# Nanobody variants against a DUF4397 domain-containing protein

The target is a DUF4397 domain-containing protein from Eubacteriales, possibly a single domain of it.

Target sequence: MLLPGNVFPITTARVRFYNAAVREPVQIYVNDRLVVSNLDFLNFTRFYNVAPGRYRITVYRSSNLRTPLVDTWMNFLQNNSYTVTLAGSGSNFWLESMAF

Starting nanobody (both chains are numbered sequentially): QVQLVESGGGLVQPGGSLRLSCAASGFTFSSALMTWVRQAPGKGPEWIADIFGSGRTYRDDSTKGRFTISRDNAKNTLYLQMTSLKPEDTALYYCTAYNLRKSRSSPGSHYRGPGTQVTVSS

This is the structural model for those sequences.
Amino acid sequence: MLLPGNVFPITTARVRFYNAAVREPVQIYVNDRLVVSNLDFLNFTRFYNVAPGRYRITVYRSSNLRTPLVDTWMNFLQNNSYTVTLAGSGSNFWLESMAF
Amino acid sequence: QVQLVESGGGLVQPGGSLRLSCAASGFTFSSALMTWVRQAPGKGPEWIADIFGSGRTYRDDSTKGRFTISRDNAKNTLYLQMTSLKPEDTALYYCTAYNLRKSRSSPGSHYRGPGTQVTVSS
């Protein structure tokens, strides 16, 4: 996390989420905090600015907040923009990170 | 062999317009999620817009109303129509192509072109 009020090189990453797989809204938690409350099928979020680093990403169907679809760790490097895609079908889902 | 080749960049005055093209070959273009991205010197990449094979588009706010993404699946070509150009639009513009992997064990496919330079200056 960068301190405000000083001139530093920007040391942030940009991350958005894409629901490519689940035909109902999903919720996405980042480090156990709700970040995305309602991501419909084939929609993207806006880009979030985050400090570079390692994050726990947990995805739930909005209809079932007890059993995660995905619970994994992802790294985001500074000066990169990422799309984190929820992919899969049936009972087999995963997250796929694409930097650009 | 996959190729993405952008064209249509150049020097343009503020307020001007450009149409960028991205010619694609070597993959099934009609099923790919296509994206325009730009990168200015000393800055990180900036996403502009996506377009699905169906023609459905998604774009974020910063260029809203000035930039329009489109595709022609018969010609395997992606387009970006840019209007009301400003000096801050100066950047390398490149396209990407993304096909979702069919299973966790399959390699995903994500391709990036070399880009075309857009310079907006009086």

All structures and binding outcomes here are computational estimates, and none has been measured.

## Round 1: R56K and Y98N

With R56K and Y98N, predicted binding is looser than that of the parent, the best design so far. In the parent, CDR2 Arg56 hydrogen-bonds to target Asn43 and the Leu42 backbone, while CDR3 Tyr98 hydrogen-bonds to target Glu96 and rests against Met98. Lysine offers fewer hydrogen-bonding options and asparagine lacks the ring, but the variant has no reliable pose, and neither edit can be singled out.

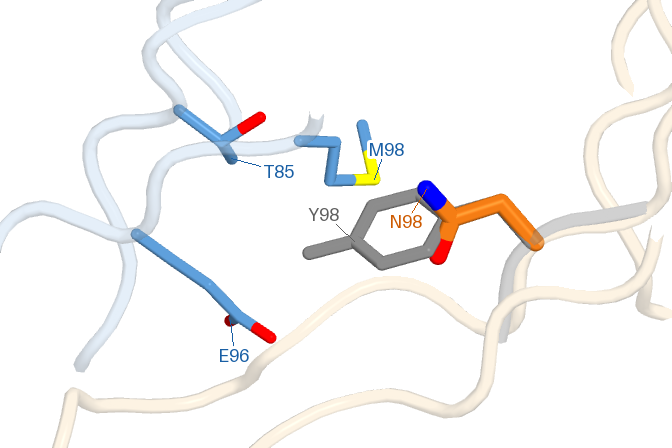
Y98N overlaid on the parent's pose, with the old side chain gray, the new one orange, and target Thr85, Glu96 and Met98 blue. Dashes in these pictures mark polar contacts in a single prediction; the description keeps to bonds found in a majority of the models.

## Round 2: R104W

The predicted effect of R104W is to weaken binding. Arg104 in CDR3 lies against target Trp94 and hydrogen-bonds to Asn92 and the Phe93 backbone. The variant cannot be placed with confidence, but a rigid, uncharged indole may be unable to reproduce these contacts.

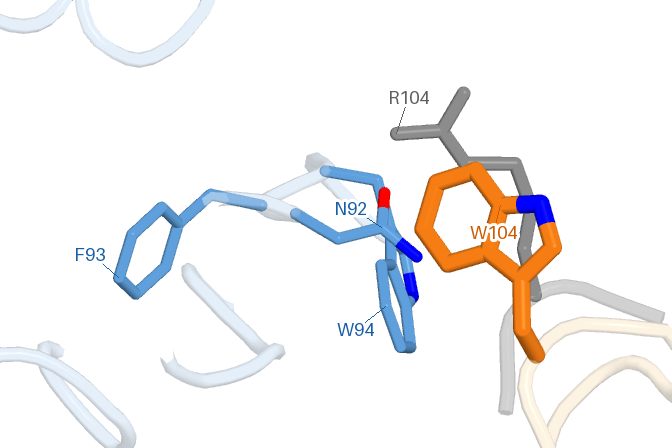
R104W overlaid on the parent's pose, with target Asn92, Phe93 and Trp94.

## Round 3: Y58T and R104M

If Y58T and R104M are made together, computed affinity goes down. CDR2 Tyr58 covers target Phe44 and hydrogen-bonds to its backbone, which threonine is probably too short to do. Methionine keeps a flexible chain at binder position 104 but gives up the guanidinium group. The pose is uncertain, and either edit could be responsible.

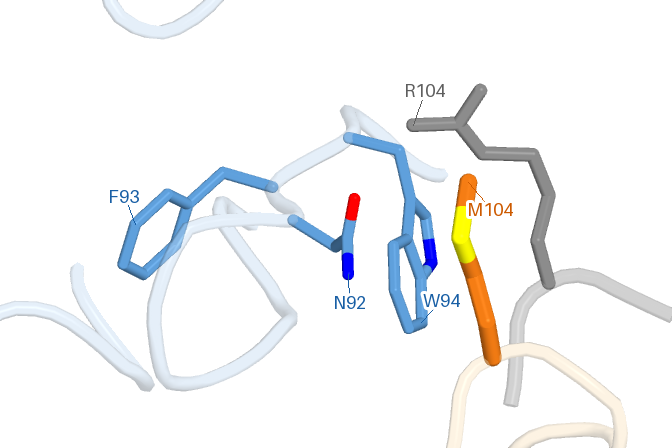
R104M beside target Asn92, Phe93 and Trp94.

## Round 4: S103D

S103D is expected to bind more loosely than the parent. Ser103 in CDR3 only grazes target Trp94, and the variant lacks a dependable pose, so the contacts do not explain the result. A negative charge may be unwelcome on a loop whose Arg101 forms a salt bridge with target Glu96.

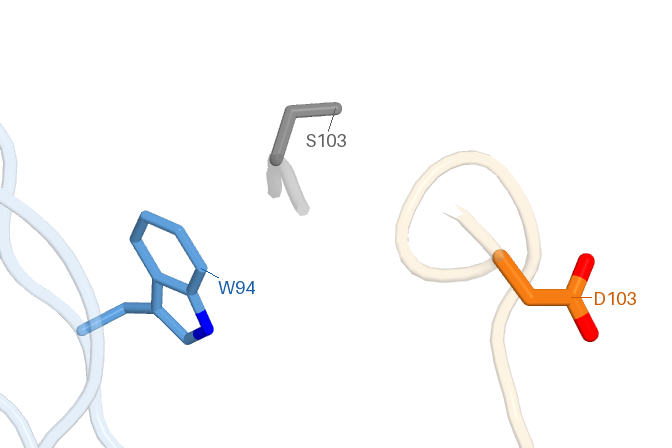
S103D overlaid on the parent's pose, with target Trp94.

## Round 5: R104G

What R104G does to modelled binding is weaken it. Glycine removes the side chain that reaches target Asn92, Phe93 and Trp94, and may also make CDR3 more flexible. No trustworthy pose emerges, and the starting design remains the parent.

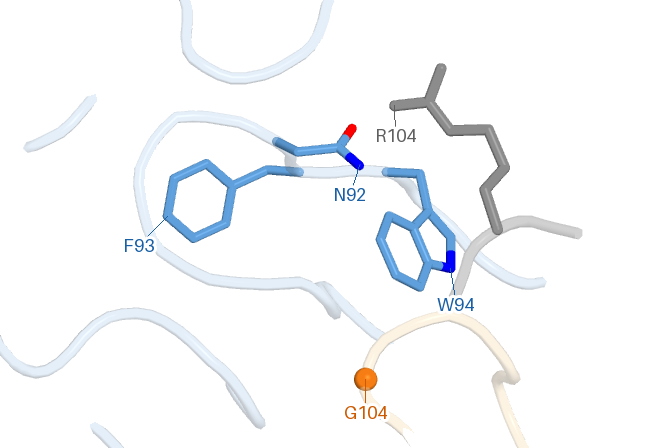
R104G overlaid on the parent's pose, with target Asn92, Phe93 and Trp94.

## Round 6: F52L

When F52L is made, predicted affinity goes up. Leucine at this CDR2 position touches target Tyr18 and Leu42, as phenylalanine does, and binder Tyr58 gains a hydrogen bond to the target Leu42 backbone. The smaller hydrophobic side chain may let CDR2 settle more closely against that target loop. F52L is carried forward.

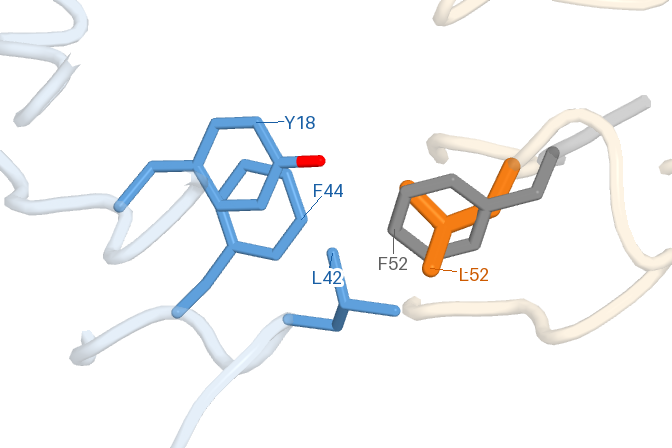
F52L among target Tyr18, Leu42 and Phe44.

## Round 7: Y58H and Y98L

Y58H with Y98L comes out looser than the parent in the prediction. Binder Tyr58 now hydrogen-bonds to target Asn43 and the Leu42 backbone and lies over Asn43 and Phe44. Binder Tyr98 meets target Thr85 and Met98 and bonds to Glu96. Histidine is smaller and more polar, and leucine has no hydroxyl, so both sites may suffer, although the variant's placement is unresolved.

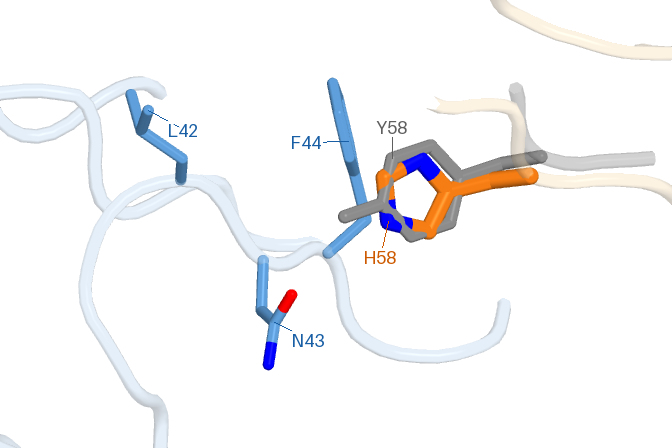
Y58H beside target Leu42, Asn43 and Phe44.

## Round 8: R104Y

R104Y is computed to weaken binding. Tyrosine still lies against target Trp94 but lacks arginine's hydrogen bond to the target Phe93 backbone. Touching Trp94 is apparently not enough, and arginine's charge or polar reach may also matter.

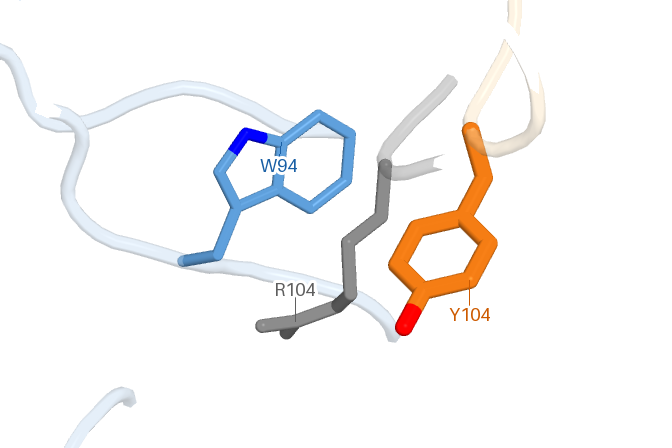
R104Y beside target Trp94, with the parent overlaid on the variant's pose.

## Round 9: D50Y and Y58H

If D50Y and Y58H are combined, expected affinity falls sharply. CDR2 Asp50 forms a salt bridge with target Arg16 and touches Phe44. Tyrosine removes that charge and adds bulk, while histidine alters another of the binder's contacts with target Phe44. Losing the salt bridge is a plausible cause, but the edits are not separated and the pose is unreliable.

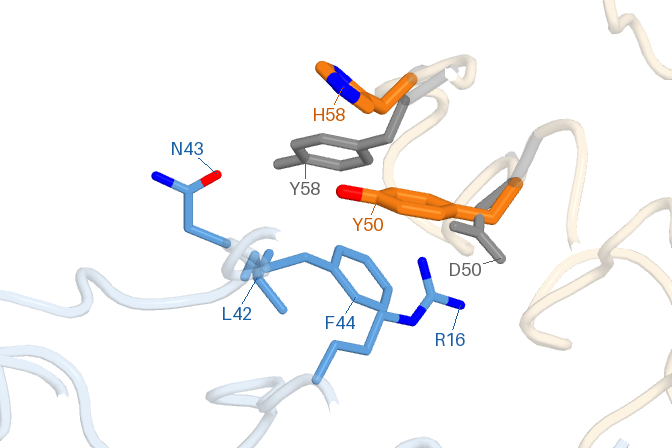
D50Y and Y58H overlaid on the parent's pose, with target Arg16, Leu42, Asn43 and Phe44.

## Round 10: L52Y

L52Y is predicted to bind far more loosely than the parent. Binder Leu52 fits against target Tyr18 and Leu42, whereas the tyrosine variant finds no convincing placement. Since phenylalanine also ranks below leucine, an aromatic ring may crowd this site, and a hydroxyl could add a cost of burial.

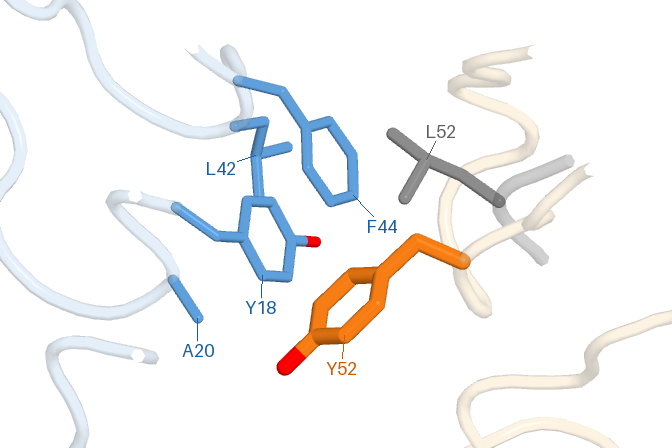
L52Y among target Tyr18, Ala20, Leu42 and Phe44.

## Round 11: Y58F and S103R

The joint effect of Y58F and S103R is to strengthen predicted binding. Binder Phe58 stays against target Asn43 and Phe44 but gives up tyrosine's hydrogen bonds. Binder Arg103, like serine, only brushes target Trp94, and binder Arg104 loses its bond to the target Phe93 backbone. These contacts do not explain the gain. Easier burial of the ring or added positive charge could contribute, and this round cannot distinguish them. Both edits are carried forward.

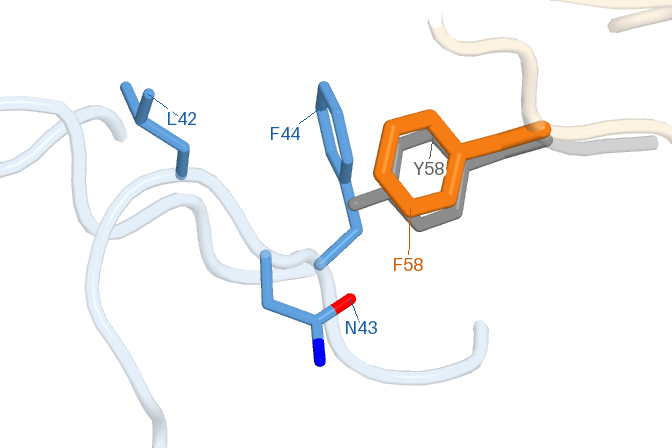
Y58F beside target Leu42, Asn43 and Phe44.

## Round 12: D50E

With D50E, computed affinity drops steeply. Glutamate keeps the charge that pairs binder Asp50 with target Arg16, yet the complex is no longer modelled with confidence. The salt bridge probably has tight geometry, with little room for an extra methylene group.

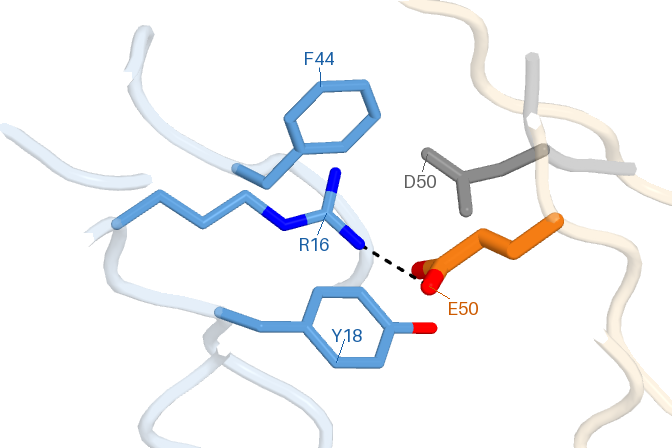
D50E near target Arg16, Tyr18 and Phe44.

## Round 13: G108K

G108K is expected to bind more tightly than the parent. Neither glycine nor lysine at this CDR3 position makes a consistent target contact. Elsewhere, binder Arg56 gains a hydrogen bond to target Asn43, and binder Tyr98 and Leu100 come against target Tyr18 and Ala87, respectively. The benefit therefore seems indirect, perhaps arising from loop shape or overall charge. G108K joins the parent.

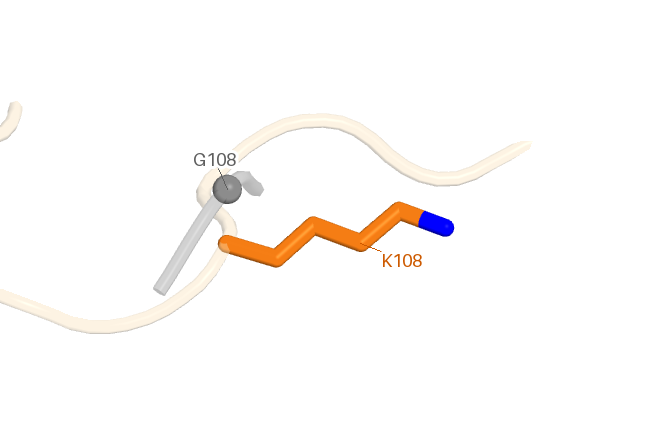
G108K, with no target residue near enough to be drawn.

## Round 14: F58L

F58L greatly weakens modelled binding. Leucine still reaches target Phe44 but no longer covers Asn43, and binder Leu100 loses contact with target Ala87. The substitution that helps at binder position 52 thus hurts at 58, where the target loop appears to favor a broad, flat ring.

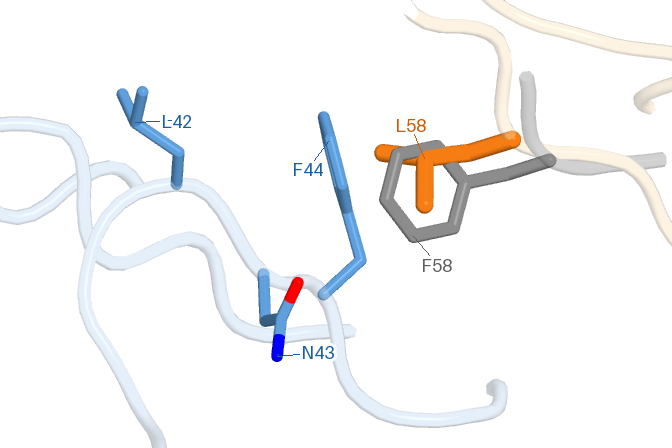
F58L beside target Leu42, Asn43 and Phe44.

## Round 15: K102R and R104P

If K102R and R104P are made in CDR3, predicted affinity goes down. Binder Arg102 keeps the backbone hydrogen bond to target Ser89 but loses lysine's packing against it. Binder Pro104 still touches target Trp94, although it removes a charge and restricts the backbone. A cost from proline would fit the earlier losses at this position, but this pair alone does not establish it.

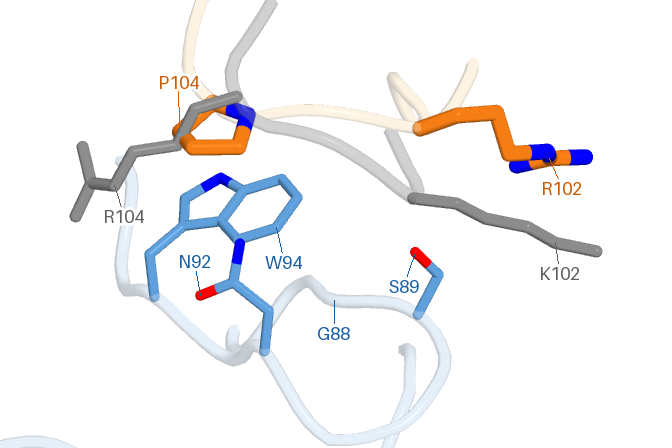
K102R and R104P with target Gly88, Ser89, Asn92 and Trp94.

## Round 16: F58Y and K102R

F58Y with K102R is computed to be far looser than the parent. Binder Tyr58 regains hydrogen bonds to target Asn43 and the Leu42 backbone but no longer packs against Asn43, and binder Asp50 loses contact with target Phe44. Binder Arg102 preserves lysine's contacts with target Ser89. The added hydrogen bonds apparently fail to offset the altered packing.

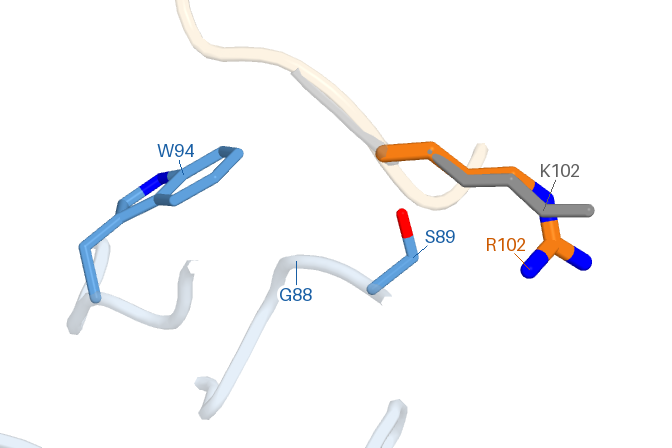
K102R in the paired variant, with target Gly88, Ser89 and Trp94.

## Round 17: K102R

K102R alone leaves predicted binding about as it is. Arginine keeps both the packing and the backbone hydrogen bond to target Ser89, although binder Tyr98 loses contact with target Tyr18. The parent retains Lys102. This neutral result points to R104P and F58Y as the main liabilities in the preceding two rounds.

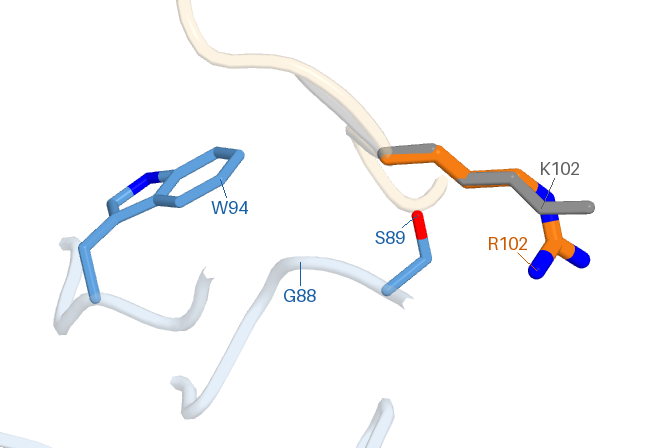
K102R alone, with target Gly88, Ser89 and Trp94.

## Round 18: L52R

When L52R is made, expected affinity falls by a large margin. Binder Leu52 rests against target Leu42, and the arginine variant has no well-defined pose. A long, charged side chain is probably a poor match for this compact hydrophobic site.

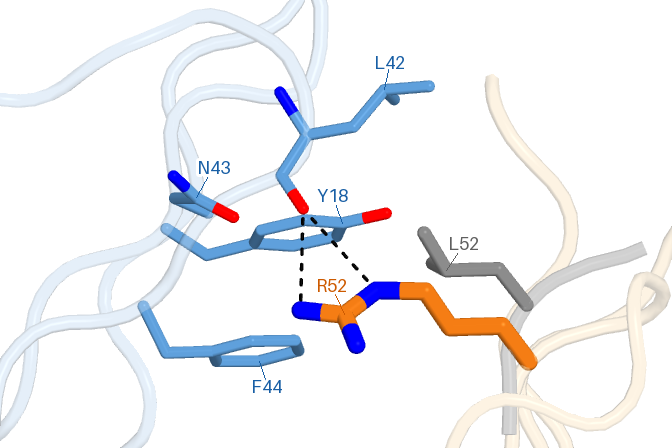
L52R among target Tyr18, Leu42, Asn43 and Phe44.

## The design with F52L, Y58F, S103R and G108K

The highest-ranked design carries F52L, Y58F, S103R and G108K. It is predicted to bind far better than the start, with a confidently modelled interface.

Final sequence: QVQLVESGGGLVQPGGSLRLSCAASGFTFSSALMTWVRQAPGKGPEWIADILGSGRTFRDDSTKGRFTISRDNAKNTLYLQMTSLKPEDTALYYCTAYNLRKRRSSPKSHYRGPGTQVTVSS

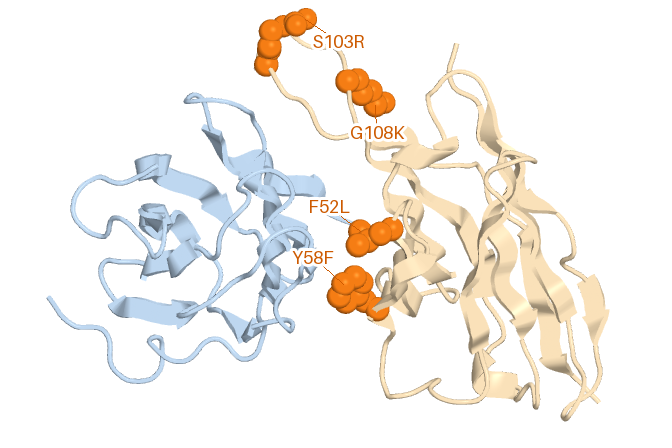
The final complex, with the target pale blue, the binder pale orange and side chains that differ from the start as orange spheres.

In CDR2, the predictions favor a precise fit: a short acidic Asp50 against target Arg16, a compact hydrophobic Leu52 against target Leu42, and a hydroxyl-free Phe58 ring over target Asn43 and Phe44. Binder Arg56 adds hydrogen bonds to the same target loop.

In CDR3, they favor Arg104 against target Trp94 and accept lysine or arginine at 102, whose backbone bonds to target Ser89. Binder Lys108 helps without steady contact, while Arg103 is never tested alone. Binder Tyr98, changed only in paired edits, spans target Tyr18, Thr85, Glu96 and Met98.

Unedited positions complete the modelled interface. Binder Arg101 pairs with target Glu96, Leu100 meets target Ala20 and Ala87, His110 meets target Met98, and Leu33 meets target Tyr18 and Phe44. Framework Val37, Pro45 and Trp47 gather around target Phe100.

The predictions argue against a longer side chain at binder position 50, an aromatic ring or arginine at 52, leucine or a restored hydroxyl at 58, aspartate at 103, and the tested replacements of Arg104.